# Substitutions in a minibinder against 4-hydroxy-4-methyl-2-oxoglutarate aldolase

A loop methionine, with a glutamate beside it, marked the binding site on the target, 4-hydroxy-4-methyl-2-oxoglutarate aldolase from Alphaproteobacteria. The site also took in hydrophobic strand residues and glycine-rich loops. The starting design was a 94-residue minibinder.

Target sequence: MTDRFATADLNDAHPEKVRRCSLPFIDFGGKNHFCGPIRTIVTMEDTKRAKALFQEPGNGQVIVVDGGGSLNTALLGDIQAAVLRDNGWAGIIIHGAIRDAAEMSGIDIGVKALGSCFIRPRQEGVGAVDVPVAFGHVLFETGQYVYCDPDGILVADAPLI

Starting binder sequence: MKLEKLEEIGKKHNEEDGFAKEKDGRIEVYFKEPDKPPELVFVLDLKKMSKEDLEFLQRFLELYAKTYFSDEELAEKYVEAIKELFKEIEKERQ

Folding the sequences together gives this model.
Amino acid sequence: MTDRFATADLNDAHPEKVRRCSLPFIDFGGKNHFCGPIRTIVTMEDTKRAKALFQEPGNGQVIVVDGGGSLNTALLGDIQAAVLRDNGWAGIIIHGAIRDAAEMSGIDIGVKALGSCFIRPRQEGVGAVDVPVAFGHVLFETGQYVYCDPDGILVADAPLI
Amino acid sequence: MKLEKLEEIGKKHNEEDGFAKEKDGRIEVYFKEPDKPPELVFVLDLKKMSKEDLEFLQRFLELYAKTYFSDEELAEKYVEAIKELFKEIEKERQ
């Protein structure tokens, strides 16, 4: 509904209210514009805790996953991306890898990640939800807002639109 | 955690830049490769983190250091700094 924005325009209009993630992310999902309030999670090469978060109602929020930048295993596949879409999440940003890239491009949700990897993660059940995460010279916290398009990722403390 | 303890851990394992800094009641953790600026890789908000969160986060940071640094000796220095940091956090939370 409110996906009509450009990060360049938001930055030009609100330069003192936005922080830019400096890492180059790839859009893997069916949407390349998405935004919303942030929920954070930290995990590394393990998705058991993340899957529990994915089952929660999304309410237009965006999940920011800090996987330590690891490309050794995927943190999201097409089945879980469809779960996120069905539960009302606007999108997900993964400091790490995804799998099933071809299938994921047909799922109507935003997915940004550093790359792809076909290897499944562990399911040992650890992770921390709603803790601060930092990557790309930016801090992401639950309750902040993120705006994503092909040019990048902007973070703000309050809604810009 | 006290600023002098954070500086001591950094100096022990990193000669130029601090490994960890206190800012606004939080502990900022930095990784630095030679000839590059330090990168903020995590923020420990001890008031909002459970004991279970901290145990996981220690393991997360140790694994991240091993992935982040191509130099295995440097990675191990950061792993040891992370272990010492969390040992000091545990002492202060008793």

All structures and binding effects described here were predicted by a model, and experiments might show otherwise.

At the start, the binder's second helix lay against target V42, T43, M44, G68 and the V126–A128 loop. Its third strand met target V42, P132, A134 and L139, and R26 on its second strand formed a salt bridge with target E141. Each trial made substitutions in the baseline, the best binder up to that point, and was compared with it.

## Trial 1: L57I and T67R

L57I and T67R, both in the second helix, improved predicted binding and were carried forward. Binder T67 had only grazed target M44, whereas the longer, positive arginine formed a salt bridge with target E45. Binder I57 lost the leucine's contact with target V42. The charge pair was a plausible source of the gain, although neither substitution was tested alone.

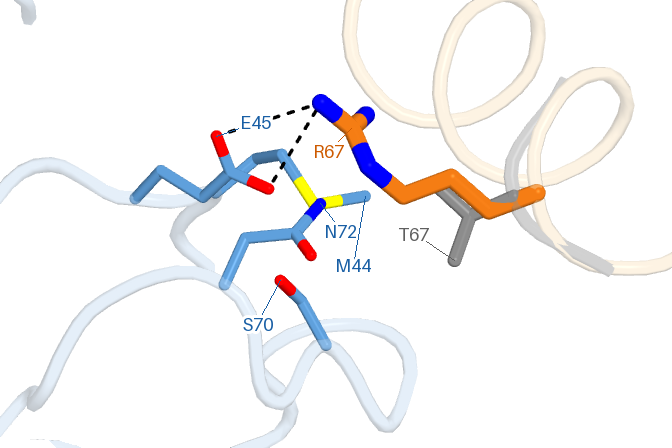
T67R with target M44, E45, S70 and N72, showing the old side chain in gray, the new one in orange and target residues in blue. Here and below, any dashes link polar atoms that lie close in one sampled model; the text counts only contacts that most of the models share.

## Trial 2: Y64N

Y64N, in the second helix, left predicted binding about unchanged and was not kept. The smaller asparagine scarcely reached target G68, where the tyrosine had rested. Binder R67 exchanged its salt bridge with target E45 for a hydrogen bond to the G68 backbone, which may have compensated.

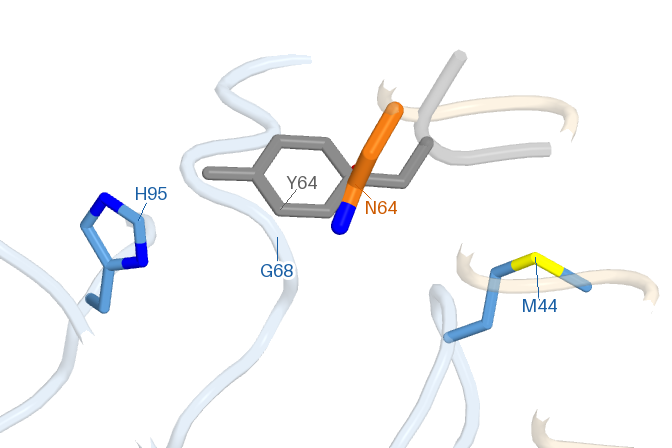
Y64N with target M44, G68 and H95.

## Trial 3: E39A, F42Y and E52D

The variant with E39A and F42Y in the third strand and E52D in the second helix ranked far lower. In the baseline, binder F42 lay against target V42, while the glutamates only skirted the target. The variant could not be placed reliably, so no new contacts were available to explain the loss.

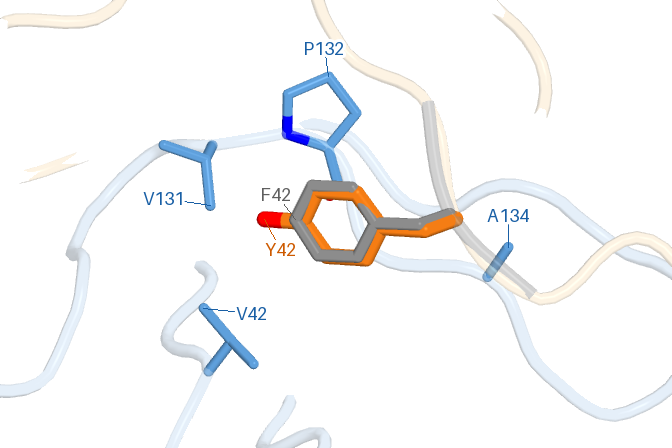
F42Y, with the variant laid onto the baseline pose, beside target V42, V131, P132 and A134.

## Trial 4: F56Q

F56Q, in the second helix, gave a far better predicted binder, which became the baseline. The phenylalanine had covered target V42, T43, V126 and G127. Glutamine instead lay along target R49 and G125–G127, and its backbone formed a hydrogen bond with that of G127. Nearby, binder D53 gained a salt bridge with target R49. A slender, neutral amide probably suited this loop, where glycines leave the backbone accessible, better than a bulky ring did.

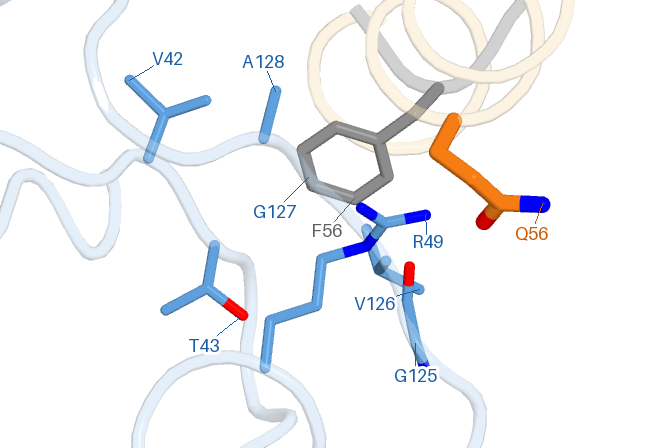
F56Q with target V42, T43, R49 and G125–A128.

## Trial 5: R26P, Y64H and R67M

Predicted binding was greatly reduced by R26P, Y64H and R67M. Replacing the binder's arginines removed the salt bridges to target E141 and E45. Binder H64 still met target G68 and added M44, while M67 settled against target G68 and S70. Lost charge pairing was a likely cause, and proline, which lacks a backbone amide hydrogen, may also have disturbed the second strand.

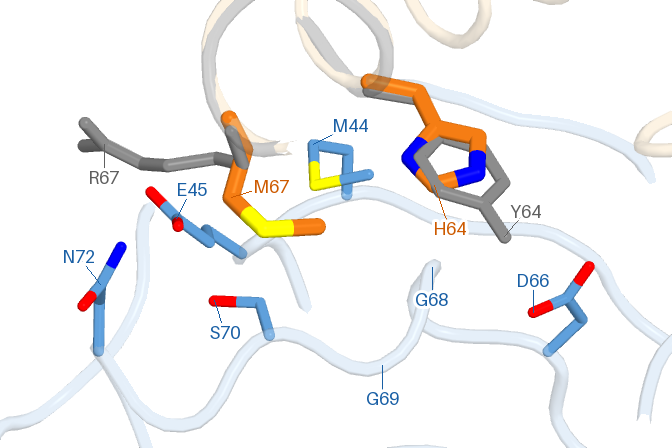
R67M and Y64H with target M44, E45, D66, G68, S70 and N72.

## Trial 6: F42I, Q56E and F60Y

Together, F42I, Q56E and F60Y were computed to be unfavorable. Binder I42 lost the ring's packing against target V42 and V131, and E56 kept the backbone bond to target G127 but left G125. In the second helix, binder Y60 retained target V42, T43 and M44 and added a hydrogen bond to D66. That bond evidently did not offset the costs, which could not be assigned to one substitution.

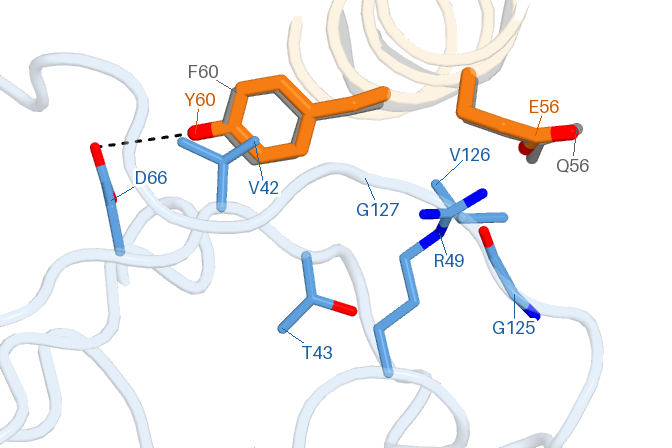
F60Y and Q56E with target V42, T43, R49, D66 and G125–G127.

## Trial 7: F42I and V43W

With F42I and V43W in the third strand, the design was far less likely to bind, by the model. Binder I42 kept target V42 but lost V131, and W43 met target P132 and L139 just as valine had. These modest changes did not explain so large a drop. Tryptophan may have been too bulky, but it was not tested alone.

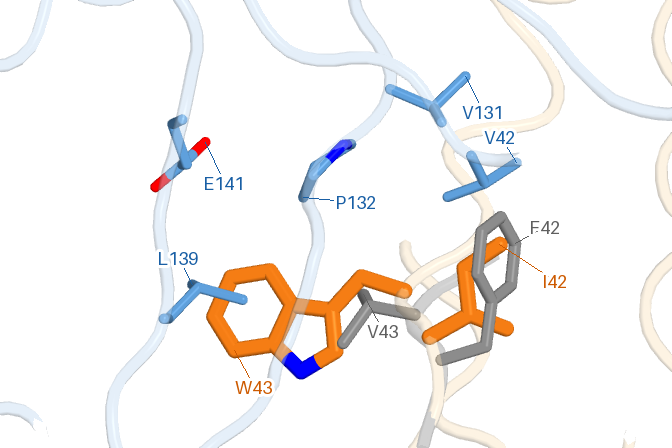
V43W and F42I with target V42, V131, P132, L139 and E141.

## Trial 8: I57V

I57V ranked about level with the baseline, which was retained. Shorter by one carbon, valine only brushed target A128, where isoleucine had packed, and binder M49 lost contact with target V131. Those contacts appeared to contribute little.

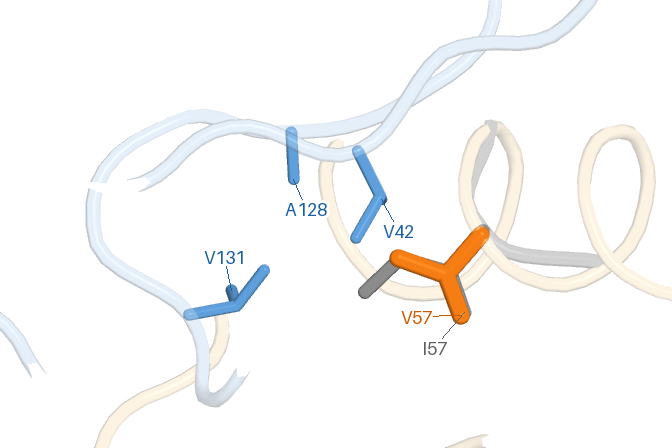
I57V with target V42, A128 and V131.

## Trial 9: Q56F and R59Y

Q56F and R59Y, both in the second helix, produced a poorer predicted binder. Phenylalanine returned to target V42 and T43, and the backbone bond to target G127 disappeared. Binder R59 had lain against target V126 and paired with E124, though close to the like charge of R122; tyrosine merely grazed R122. The loss agreed with trial 4, but the share due to R59Y was unknown.

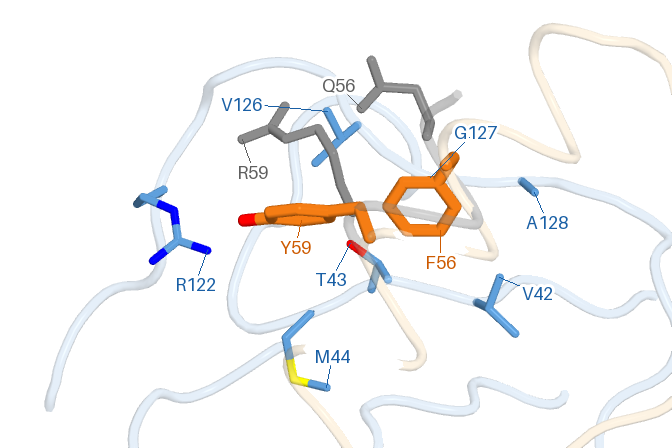
Q56F and R59Y with target V42–M44, R122 and V126–A128.

## Trial 10: L40N, L63N and Y64K

The combination of L40N, L63N and Y64K ranked far lower. On the third strand, binder N40 nearly lost the leucine's contact with target A134. On the second helix, N63 kept target M44 but lost V126. Binder K64 gained a salt bridge with target D66 and a hydrogen bond to the A134 backbone. These polar gains probably could not make up for removing leucines from nonpolar surfaces, although the lysine may have carried its own cost.

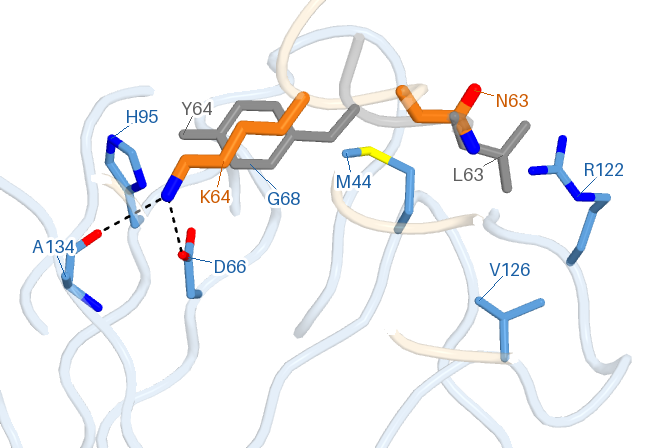
Y64K and L63N with target M44, D66, G68, V126 and A134.

## Trial 11: V41K and L63V

V41K and L63V reduced predicted binding. Binder position 41, in the third strand, remained at the margin of target D66 and A134. Binder V63 reached target M44 but no longer V126, and Q56 drew away from target R49 and G125. As in trial 10, the result suggested that leucine's reach was useful at position 63, without isolating it.

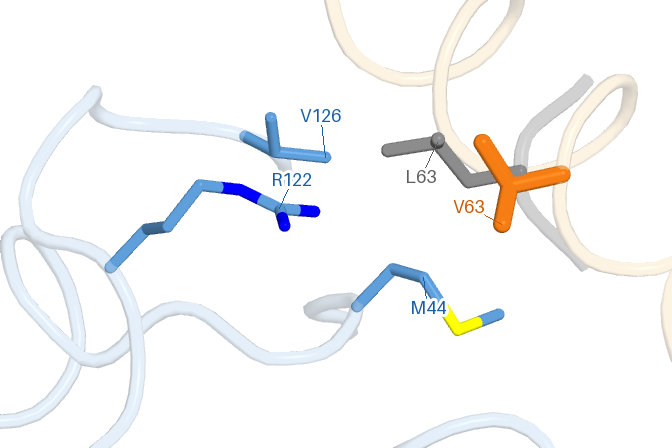
L63V with target M44, R122 and V126.

## Trial 12: D35G

D35G was computed to be roughly neutral and was not adopted. Neither residue at this binder loop position made a lasting contact with the target, consistent with the lack of effect.

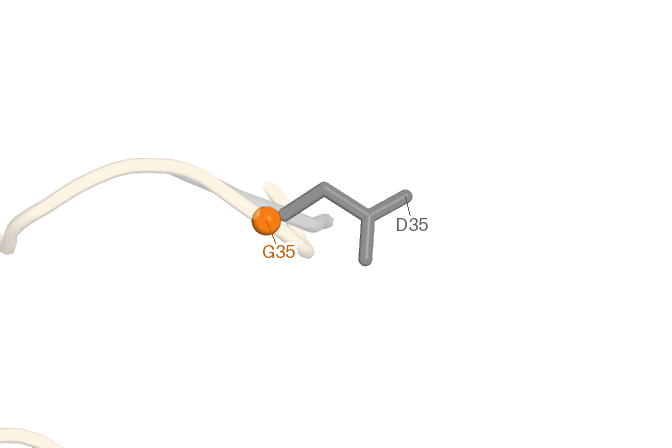
D35G, with no target residue close enough to be drawn.

## Trial 13: L40F and Q56N

By the model, L40F with Q56N made binding less likely. Binder F40 kept target A134 and added L139. Binder N56 formed a hydrogen bond to the backbone of target G127 but no longer lay against R49, G125 or V126. Asparagine may have been too short for this loop, or the larger ring at position 40 may have fitted poorly.

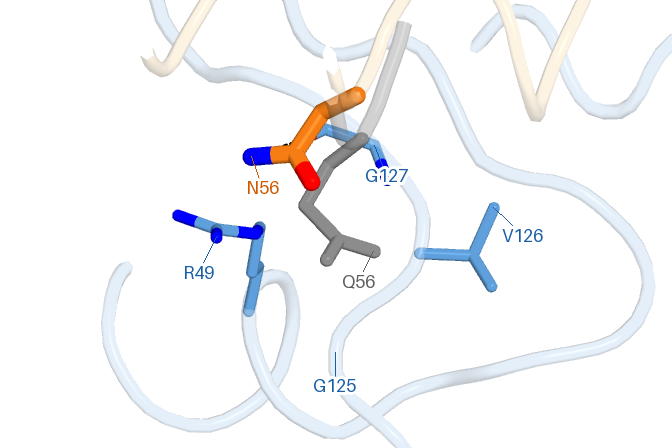
Q56N with target R49 and G125–G127.

## Trial 14: F42A

Predicted binding was essentially unchanged by F42A, and the baseline stood. Alanine gave up the ring's contacts with target V42 and V131, and binder D53 and Q56 both lost contact with target R49. Neither the ring nor the R49 contacts therefore seemed essential.

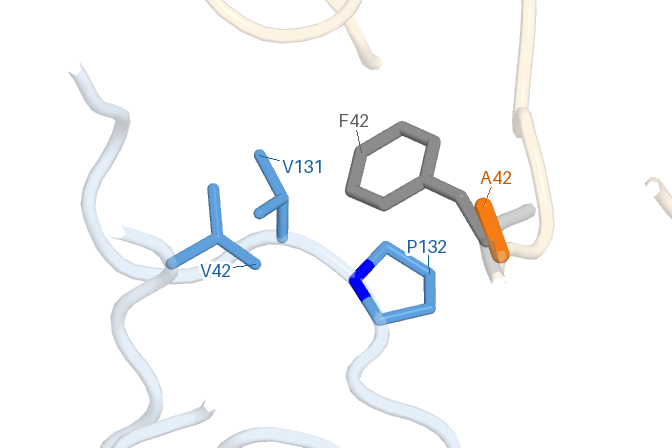
F42A with target V42, V131 and P132.

## Trial 15: F60S and R67L

F60S and R67L yielded a far poorer predicted binder. Binder F60 had covered target V42, T43 and M44, a patch that the small, polar serine hardly reached. Binder L67 met target M44 and S70 but could not replace the salt bridge with E45. Either loss could have contributed.

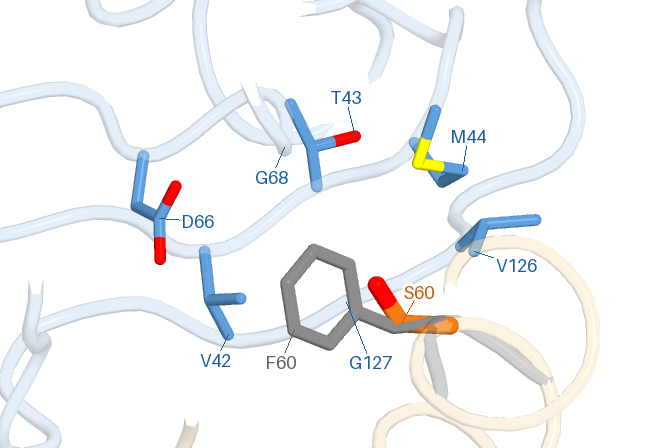
F60S with target V42–M44, D66, G68, V126 and G127.

## Trial 16: E15L, F42A and I57V

The variant carrying E15L, F42A and I57V ranked higher and became the baseline. Binder position 15, in a loop, had no lasting target contact before or after. Binder A42 vacated target V42 and V131, while V57 and D53 moved from target A128 to V131. Binder Q56 gained a hydrogen bond to the backbone of target G127, F60 added target G68, and the contacts with target R49 were lost.

F42A and I57V had each been about neutral alone. Together the smaller side chains may have let the helix settle more favorably, but a contribution from E15L could not be excluded.

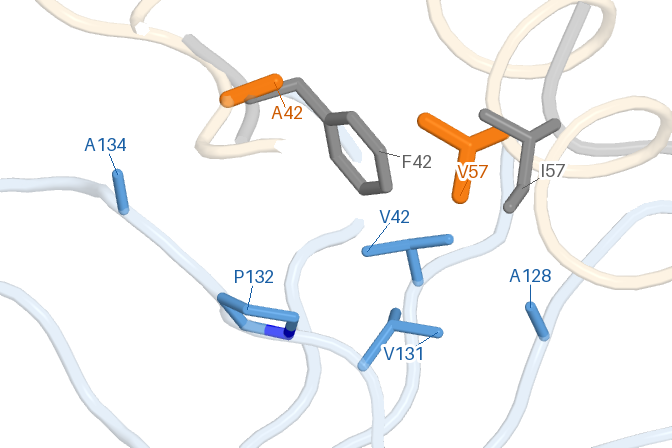
I57V and F42A with target V42, A128, V131, P132 and A134.

## Trial 17: F60M

F60M was computed to be unfavorable and was not kept. Phenylalanine had spanned target V42, T43, M44, D66 and G68, whereas methionine retained only T43 and D66. Hydrophobicity alone thus seemed insufficient, and the broad, flat ring probably mattered.

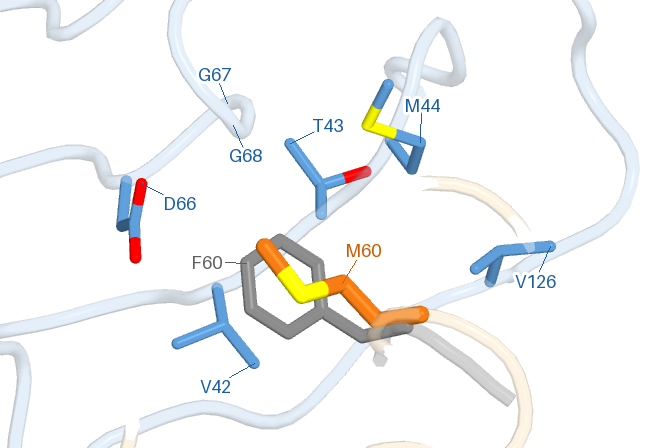
F60M with target V42–M44, D66–G68 and V126.

## The design with E15L, F42A, F56Q, L57V and T67R

The best design came from trial 16. It ranked far higher than the start, and its interface was predicted with confidence.

Final binder sequence: MKLEKLEEIGKKHNLEDGFAKEKDGRIEVYFKEPDKPPELVAVLDLKKMSKEDLEQVQRFLELYAKRYFSDEELAEKYVEAIKELFKEIEKERQ

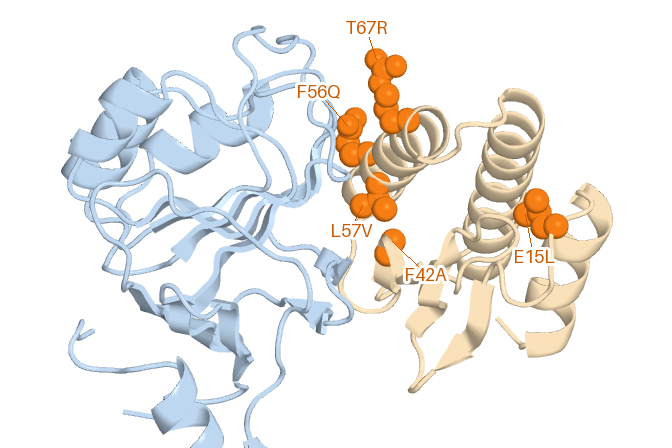
The final complex, with the target in pale blue, the binder in pale orange and side chains that differ from the start as orange spheres.

## What the predictions favored

The binder's second helix carried most of the interface. The clearest preferences, each supported by a single substitution, were glutamine at position 56, bonded to the backbone of target G127, and phenylalanine at position 60, over target V42–M44. Combined substitutions pointed less directly to leucine at 63 across target M44 and V126, and to arginines at 67 and 26 opposite target E45 and E141. On the third strand, they pointed to leucine at 40 against target A134 and a compact valine at 43 against target P132 and L139.

Binder positions 42 and 57 accepted smaller side chains, and positions 35 and 64 each tolerated the lone substitution tried. The predictions argued against phenylalanine at 56 and against removing the ring at 60. More tentatively, they disfavored removing those arginines, shortening the interface leucines or making them polar, and placing tryptophan at 43.